# Redesigning a minibinder against a RelE/StbE family toxin

The surface this binder covers is mostly helical, a mix of alanines, larger nonpolar side chains and charged residues. It belongs to a RelE/StbE family mRNA interferase toxin from a Paracoccaceae type II toxin-antitoxin system.

Target sequence: MPSARPDWTDEARQDLAAIIAYIAADNPAAADAFLDRIIDRTDSLPHHPHAFRKGRLPGTREMVLHPHYILVYAPRADGILILRLLHSARNWP

Starting minibinder, 85 residues: MESEKDEKMARKLVKLALILAKAFAEKVFEKRRKKGGGSESEFESEEEYRKIFTAAALKALIKLYLIFPDISPELLIRPFEELLR

Nothing here was measured: every structure and outcome is a computed prediction. Each design modifies the working design, meaning the best one so far. Initially that is the starting sequence, which cannot be placed reliably on the target.

1. Binder Lys63, in helix 2, becomes Ile; its original contacts are unknown. When this substitution enters the working design, predicted binding weakens. The binder's placement stays uncertain, so contacts cannot explain the loss.

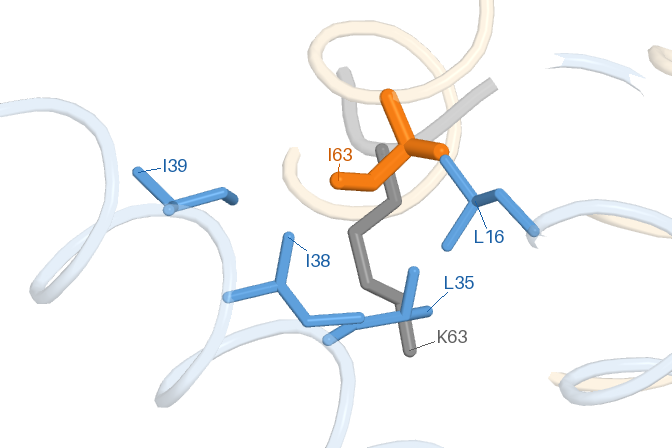
Lys63 to Ile, old binder overlaid on the new pose, with the old side chain gray, the new orange, and target Leu16, Leu35, Ile38 and Ile39 blue. In every panel, a dashed line is a polar contact in that particular model; a bond that most other predictions lack is treated as absent in the text.

2. Binder Lys63 and Ile67, both in helix 2, become Ser. The bottom line is poorer predicted binding. A charge and a nonpolar side chain go together, and with no dependable pose neither can be blamed.

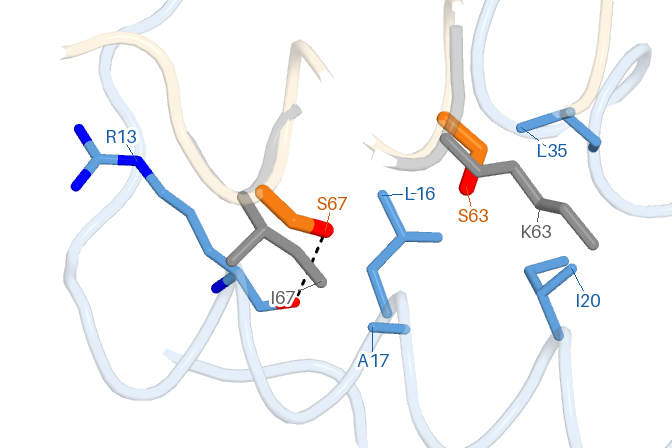
Lys63 and Ile67 to Ser, old binder overlaid on the new pose, with target Arg13, Leu16, Ala17, Ile20 and Leu35.

3. Binder Lys5, in helix 1, becomes Tyr. The substitution leaves predicted affinity about the same. The binder still has no settled position, and Lys5 stays.

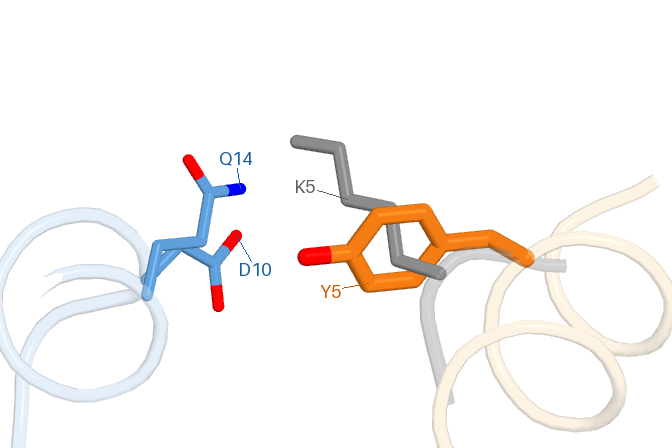
Lys5 to Tyr, with target Asp10 and Gln14.

4. Binder Ile67 becomes Met, and Phe68, in the following loop, becomes Glu. Versus the working design, this one is predicted to bind worse. Trading a ring for a charge may cost nonpolar packing, but the pose is too uncertain to tell.

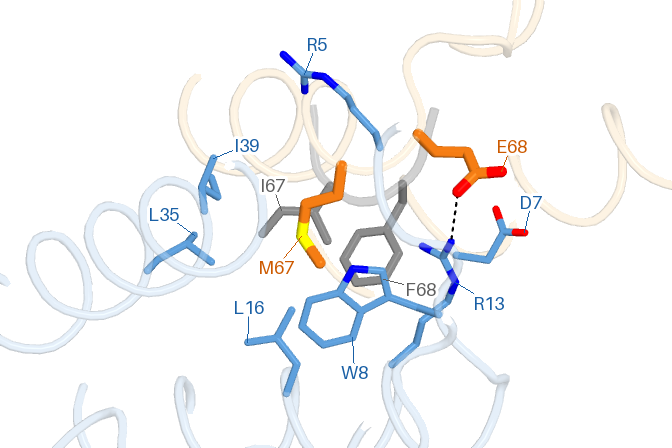
Ile67 to Met and Phe68 to Glu, with target Arg5, Asp7, Trp8, Arg13, Leu16, Leu35 and Ile39.

5. Binder Leu16, in helix 1, becomes Arg, and loop residue Asp70 becomes Thr. The pair is a predicted setback. No trustworthy pose emerges to explain it, and the starting sequence remains the working design.

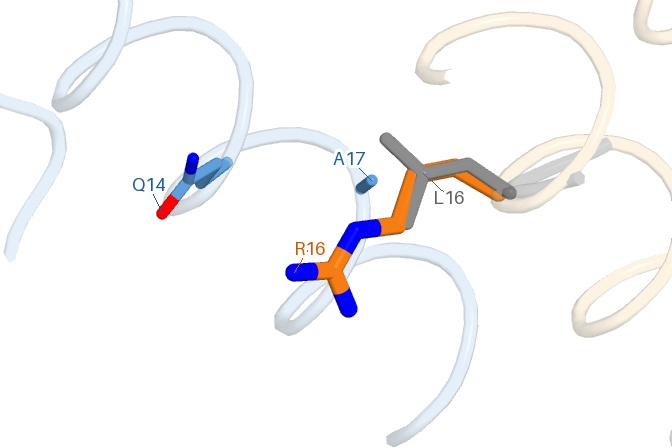
Leu16 to Arg, old binder overlaid on the new pose, with target Gln14 and Ala17.

6. Binder Leu16 becomes its isomer, Ile. When this substitution is introduced, predicted binding improves greatly, and it is kept. The binder now takes a well-defined position, with Ile16 against target Ala17, Ile20 and Ala21. A side chain that branches near the backbone may fit this alanine-rich patch more snugly.

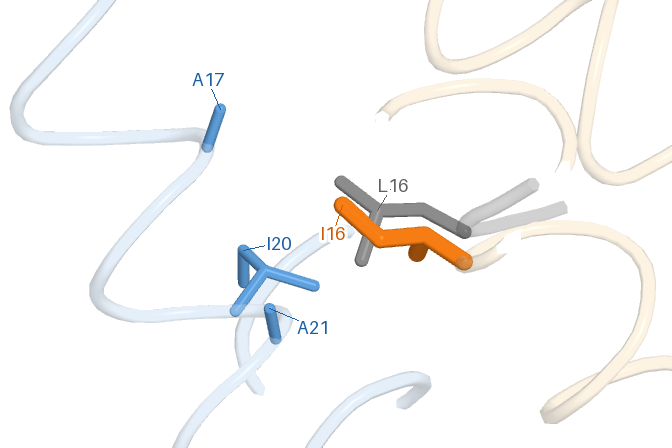
Leu16 to Ile, with target Ala17, Ile20 and Ala21.

7. Binder Asp70, which forms a salt bridge with target Arg13, becomes His. The upshot is better predicted binding, and His70 is carried forward. It lies against the same arginine, suggesting that a ring serves this loop better than a charge pair, which may be worth little if exposed to water.

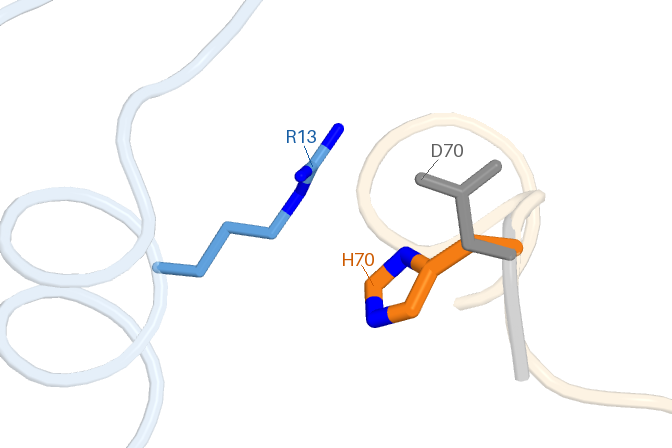
Asp70 to His, with target Arg13.

8. Binder Met9, in helix 1, rests on target Gln14 and Ala17 and becomes Gln. The substitution severely compromises predicted affinity. Gln9 holds no lasting contact, and binder Phe68 also loses target Leu16. The polar amide probably cannot replace methionine's nonpolar packing, despite its similar length.

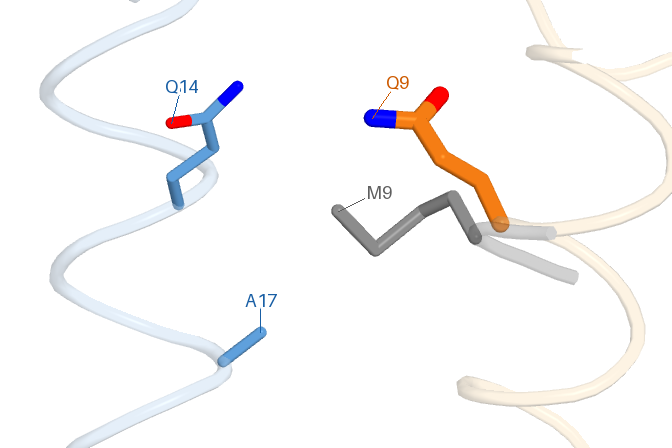
Met9 to Gln, with target Gln14 and Ala17.

9. Binder Leu20 becomes His and Lys63 becomes Ile. The leucine, in helix 1, touches target Pro28, Ala31 and Asp32; the lysine forms salt bridges with target Asp32 and Asp36 and lies along Leu35 and Ile39. Against the working design, predicted binding is far worse. The defined pose disappears, plausibly through lost charge pairing, lost packing or both.

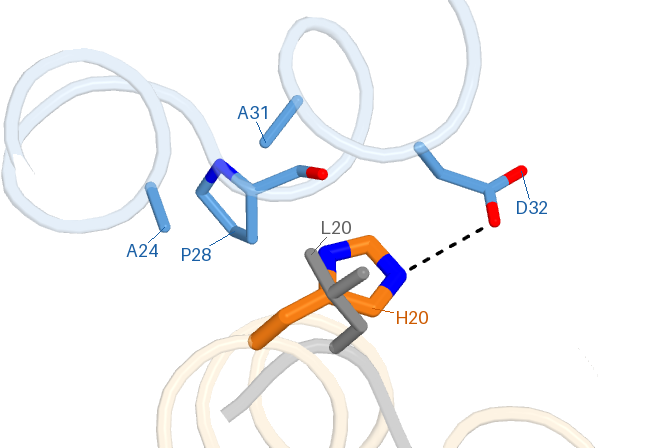
Leu20 to His, with target Ala24, Pro28, Ala31 and Asp32.

10. Binder Phe24, a helix 1 residue with no consistent target contact, becomes Lys. This is a predicted improvement and joins the working design. The lysine does not engage the target either, so contacts leave the gain unexplained.

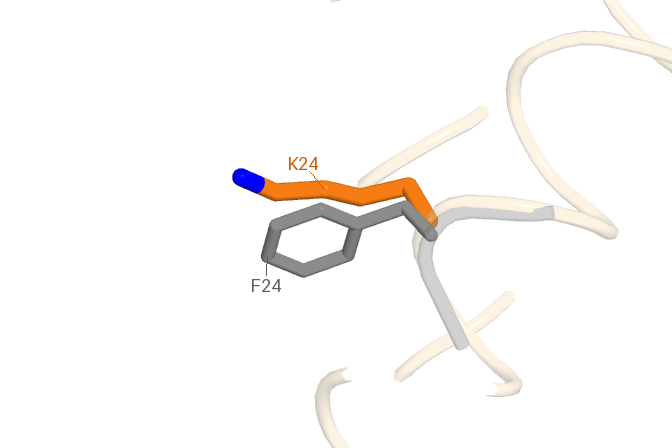
Phe24 to Lys, with no target residue close enough to draw.

11. Binder Lys63, paired with target Asp32 and Asp36 and touching Leu35 and Ile39, becomes Arg. With this substitution in place, modelled binding is essentially unchanged, so Lys stays. Arginine preserves those contacts and adds packing on target Asp36. Either long, positively charged side chain seems to serve.

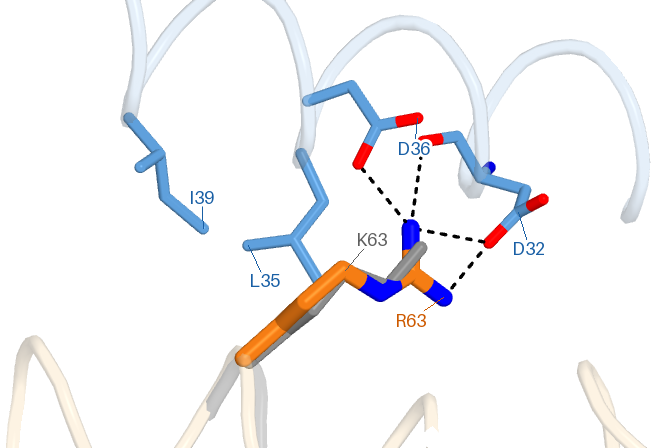
Lys63 to Arg, with target Asp32, Leu35, Asp36 and Ile39.

12. Binder Gly37, a loop residue without a steady partner on the target, becomes Glu. On balance, predicted binding is unaffected. The glutamate finds no partner either and is not adopted.

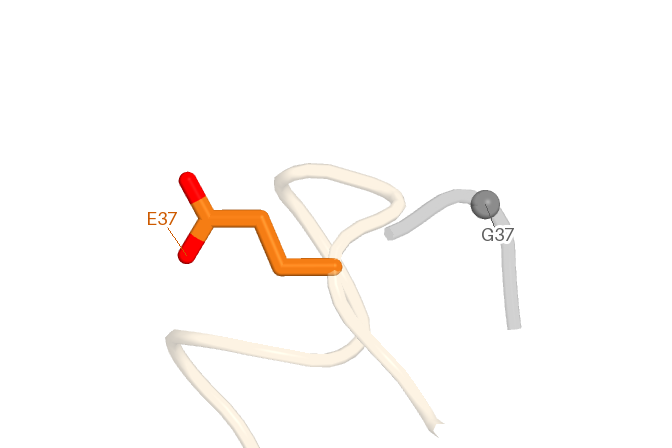
Gly37 to Glu, old binder overlaid on the new pose, with no target residue near enough to show.

13. Binder Met9, on target Gln14 and Ala17, becomes Gln, while binder Leu66, touching target Ile39 from helix 2, becomes Asp. The substitutions sharply reduce predicted affinity. Asp66 meets target Arg5 in a salt bridge, but Gln9 again disengages. Since Gln9 alone is very damaging in design 8, the effect of Asp66 is unclear, beyond its failure to compensate.

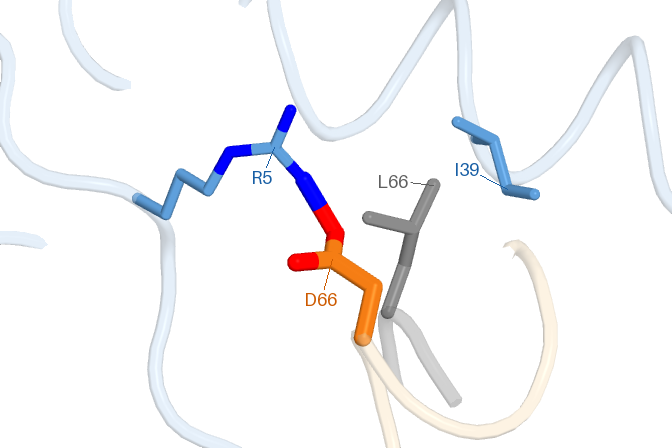
Leu66 to Asp, with target Arg5 and Ile39.

14. Binder Leu20 becomes Val, Leu64 in helix 2 becomes Phe, and Phe68 becomes Met. On the target, the first touches Pro28, Ala31 and Asp32, the second Leu35, and the third Arg13 and Leu16. This design is predicted to bind about as well as the working design and is set aside. Val20 reaches only target Asp32, while the other two keep their partners. Elsewhere, binder Met9, Lys12 and Lys63 gain contacts, but Leu66 leaves target Ile39 and Ile67 loses a backbone hydrogen bond to target Arg13. Gains and losses may cancel.

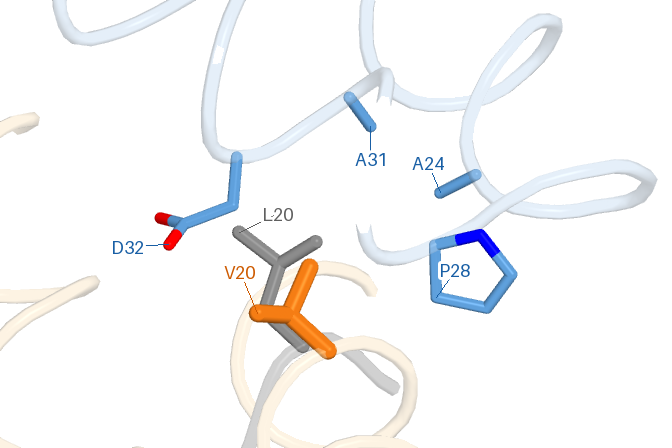
Leu20 to Val, with target Ala24, Pro28, Ala31 and Asp32.

15. Binder Lys27, in helix 1 with no regular target contact, becomes Arg, and Leu64, on target Leu35, becomes Phe. The pair is a predicted improvement, and both are kept. Their contacts are unchanged. The larger ring may cover target Leu35 more fully, but no design isolates either substitution.

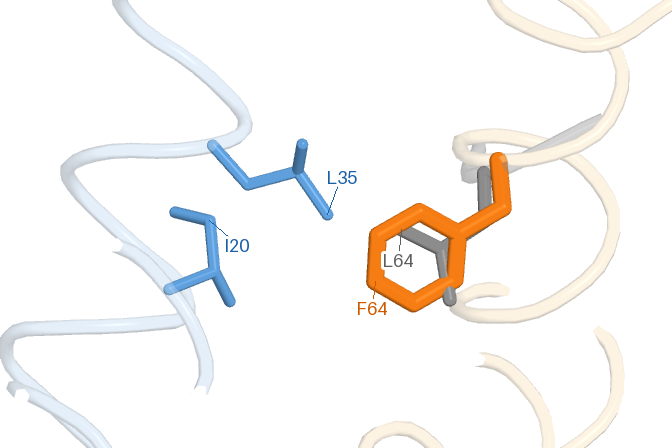
Leu64 to Phe, with target Ile20 and Leu35.

16. Binder Ile16, now resting on target Ala21, becomes Phe. When the ring is introduced, predicted binding weakens. Phe16 reaches target Ala17, Ile20 and Ala21, yet binder Met9 loses target Gln14 and binder Phe68 loses target Leu16. The extra bulk may prop the surfaces apart, so Ile16 stays.

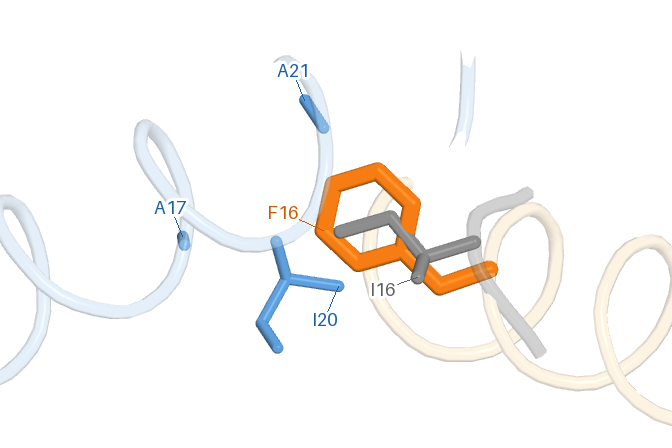
Ile16 to Phe, with target Ala17, Ile20 and Ala21.

17. Binder Tyr49, in helix 2 and lacking a stable target contact, becomes His. The net result is about the same predicted binding, and Tyr stays. Histidine also remains outside the interface, which probably accounts for the indifference.

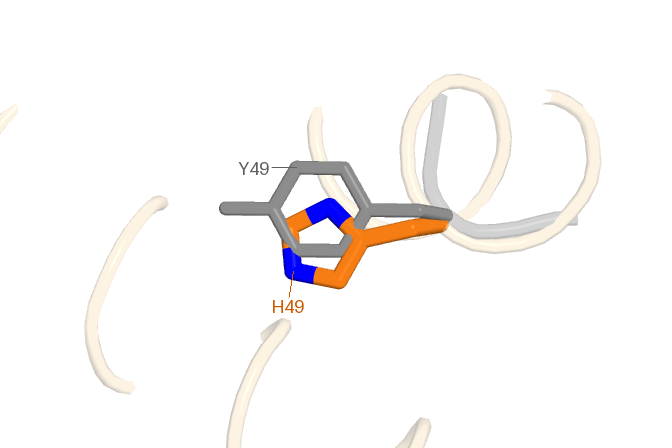
Tyr49 to His, with no target residue within drawing range.

18. Binder Ile19, in helix 1 against target Ala24 and Pro28, becomes Val. The substitution has little effect on predicted affinity and is not retained. Valine touches only target Pro28, suggesting that the Ala24 contact contributes little here.

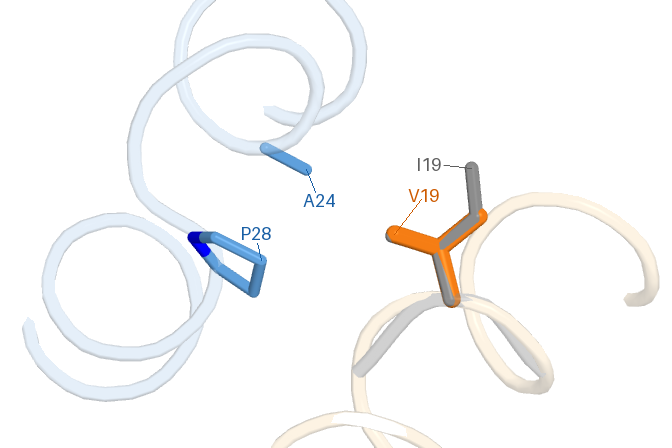
Ile19 to Val, with target Ala24 and Pro28.

19. Binder Ala23 becomes Gly and Phe29 becomes Leu in helix 1, while Phe80 becomes Leu in helix 3. Only the alanine has a steady partner, target Pro28. Versus the working design, this one is predicted to bind better, and all three are kept. Gly23 merely grazes that proline and neither leucine engages the target, so the contacts do not explain the gain or single out a substitution.

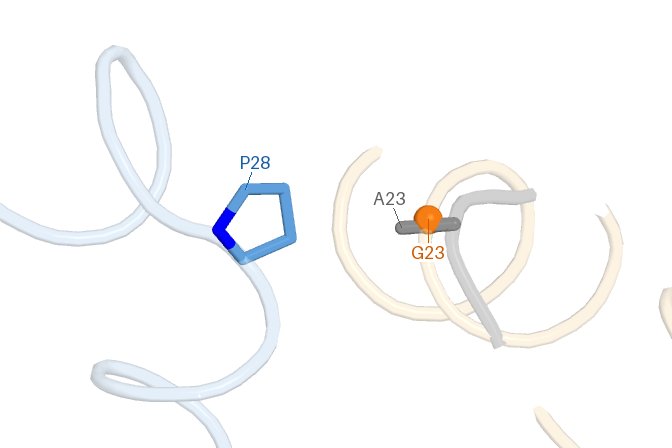
Ala23 to Gly, with target Pro28.

Design 19 is the best overall, with a confidently modelled interface and far better predicted binding than the start. It carries Leu16 to Ile, Ala23 to Gly, Phe24 to Lys, Lys27 to Arg, Phe29 to Leu, Leu64 to Phe, Asp70 to His and Phe80 to Leu.

Final sequence: MESEKDEKMARKLVKIALILAKGKAERVLEKRRKKGGGSESEFESEEEYRKIFTAAALKALIKFYLIFPHISPELLIRPLEELLR

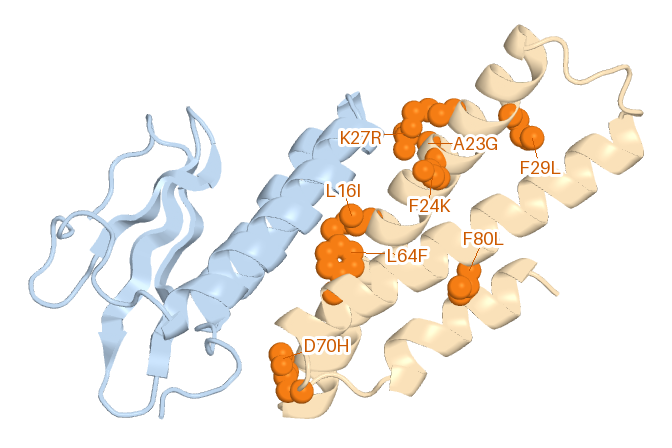
The whole final complex, target pale blue and binder pale orange, with side chains that differ from the start as orange spheres.

Against this target, the predictions favor a nonpolar face on binder helix 1. The clearest cases are Ile16 on target Ala17 and Ala21, and Met9 on target Gln14 and Ala17. Binder Ile19 and Leu20 extend that face over target Ala24, Pro28, Ala31 and Asp32, and valine appears tolerable at either position. At the ends, binder Lys5 pairs with target Asp10, and binder Arg27 now touches target Ala29.

On helix 2, they favor Lys or Arg at binder position 63, pairing with target Asp32 and Asp36 while lying across Leu35 and Ile39. Nonpolar binder residues follow: Phe64 on target Leu35, Leu66 on target Arg5 and Ile39, and Ile67 on target Trp8 and Leu16, with a backbone hydrogen bond to Arg13. In the binder's loop, Phe68 covers target Arg13 and Leu16, and His70 is preferred to Asp beside that arginine.

The predictions argue against polar Gln at binder position 9, Leu or bulky Phe at 16, and removing the positive charge at 63. An added contact or salt bridge does not by itself improve predicted binding, so check what the rest of the interface gives up.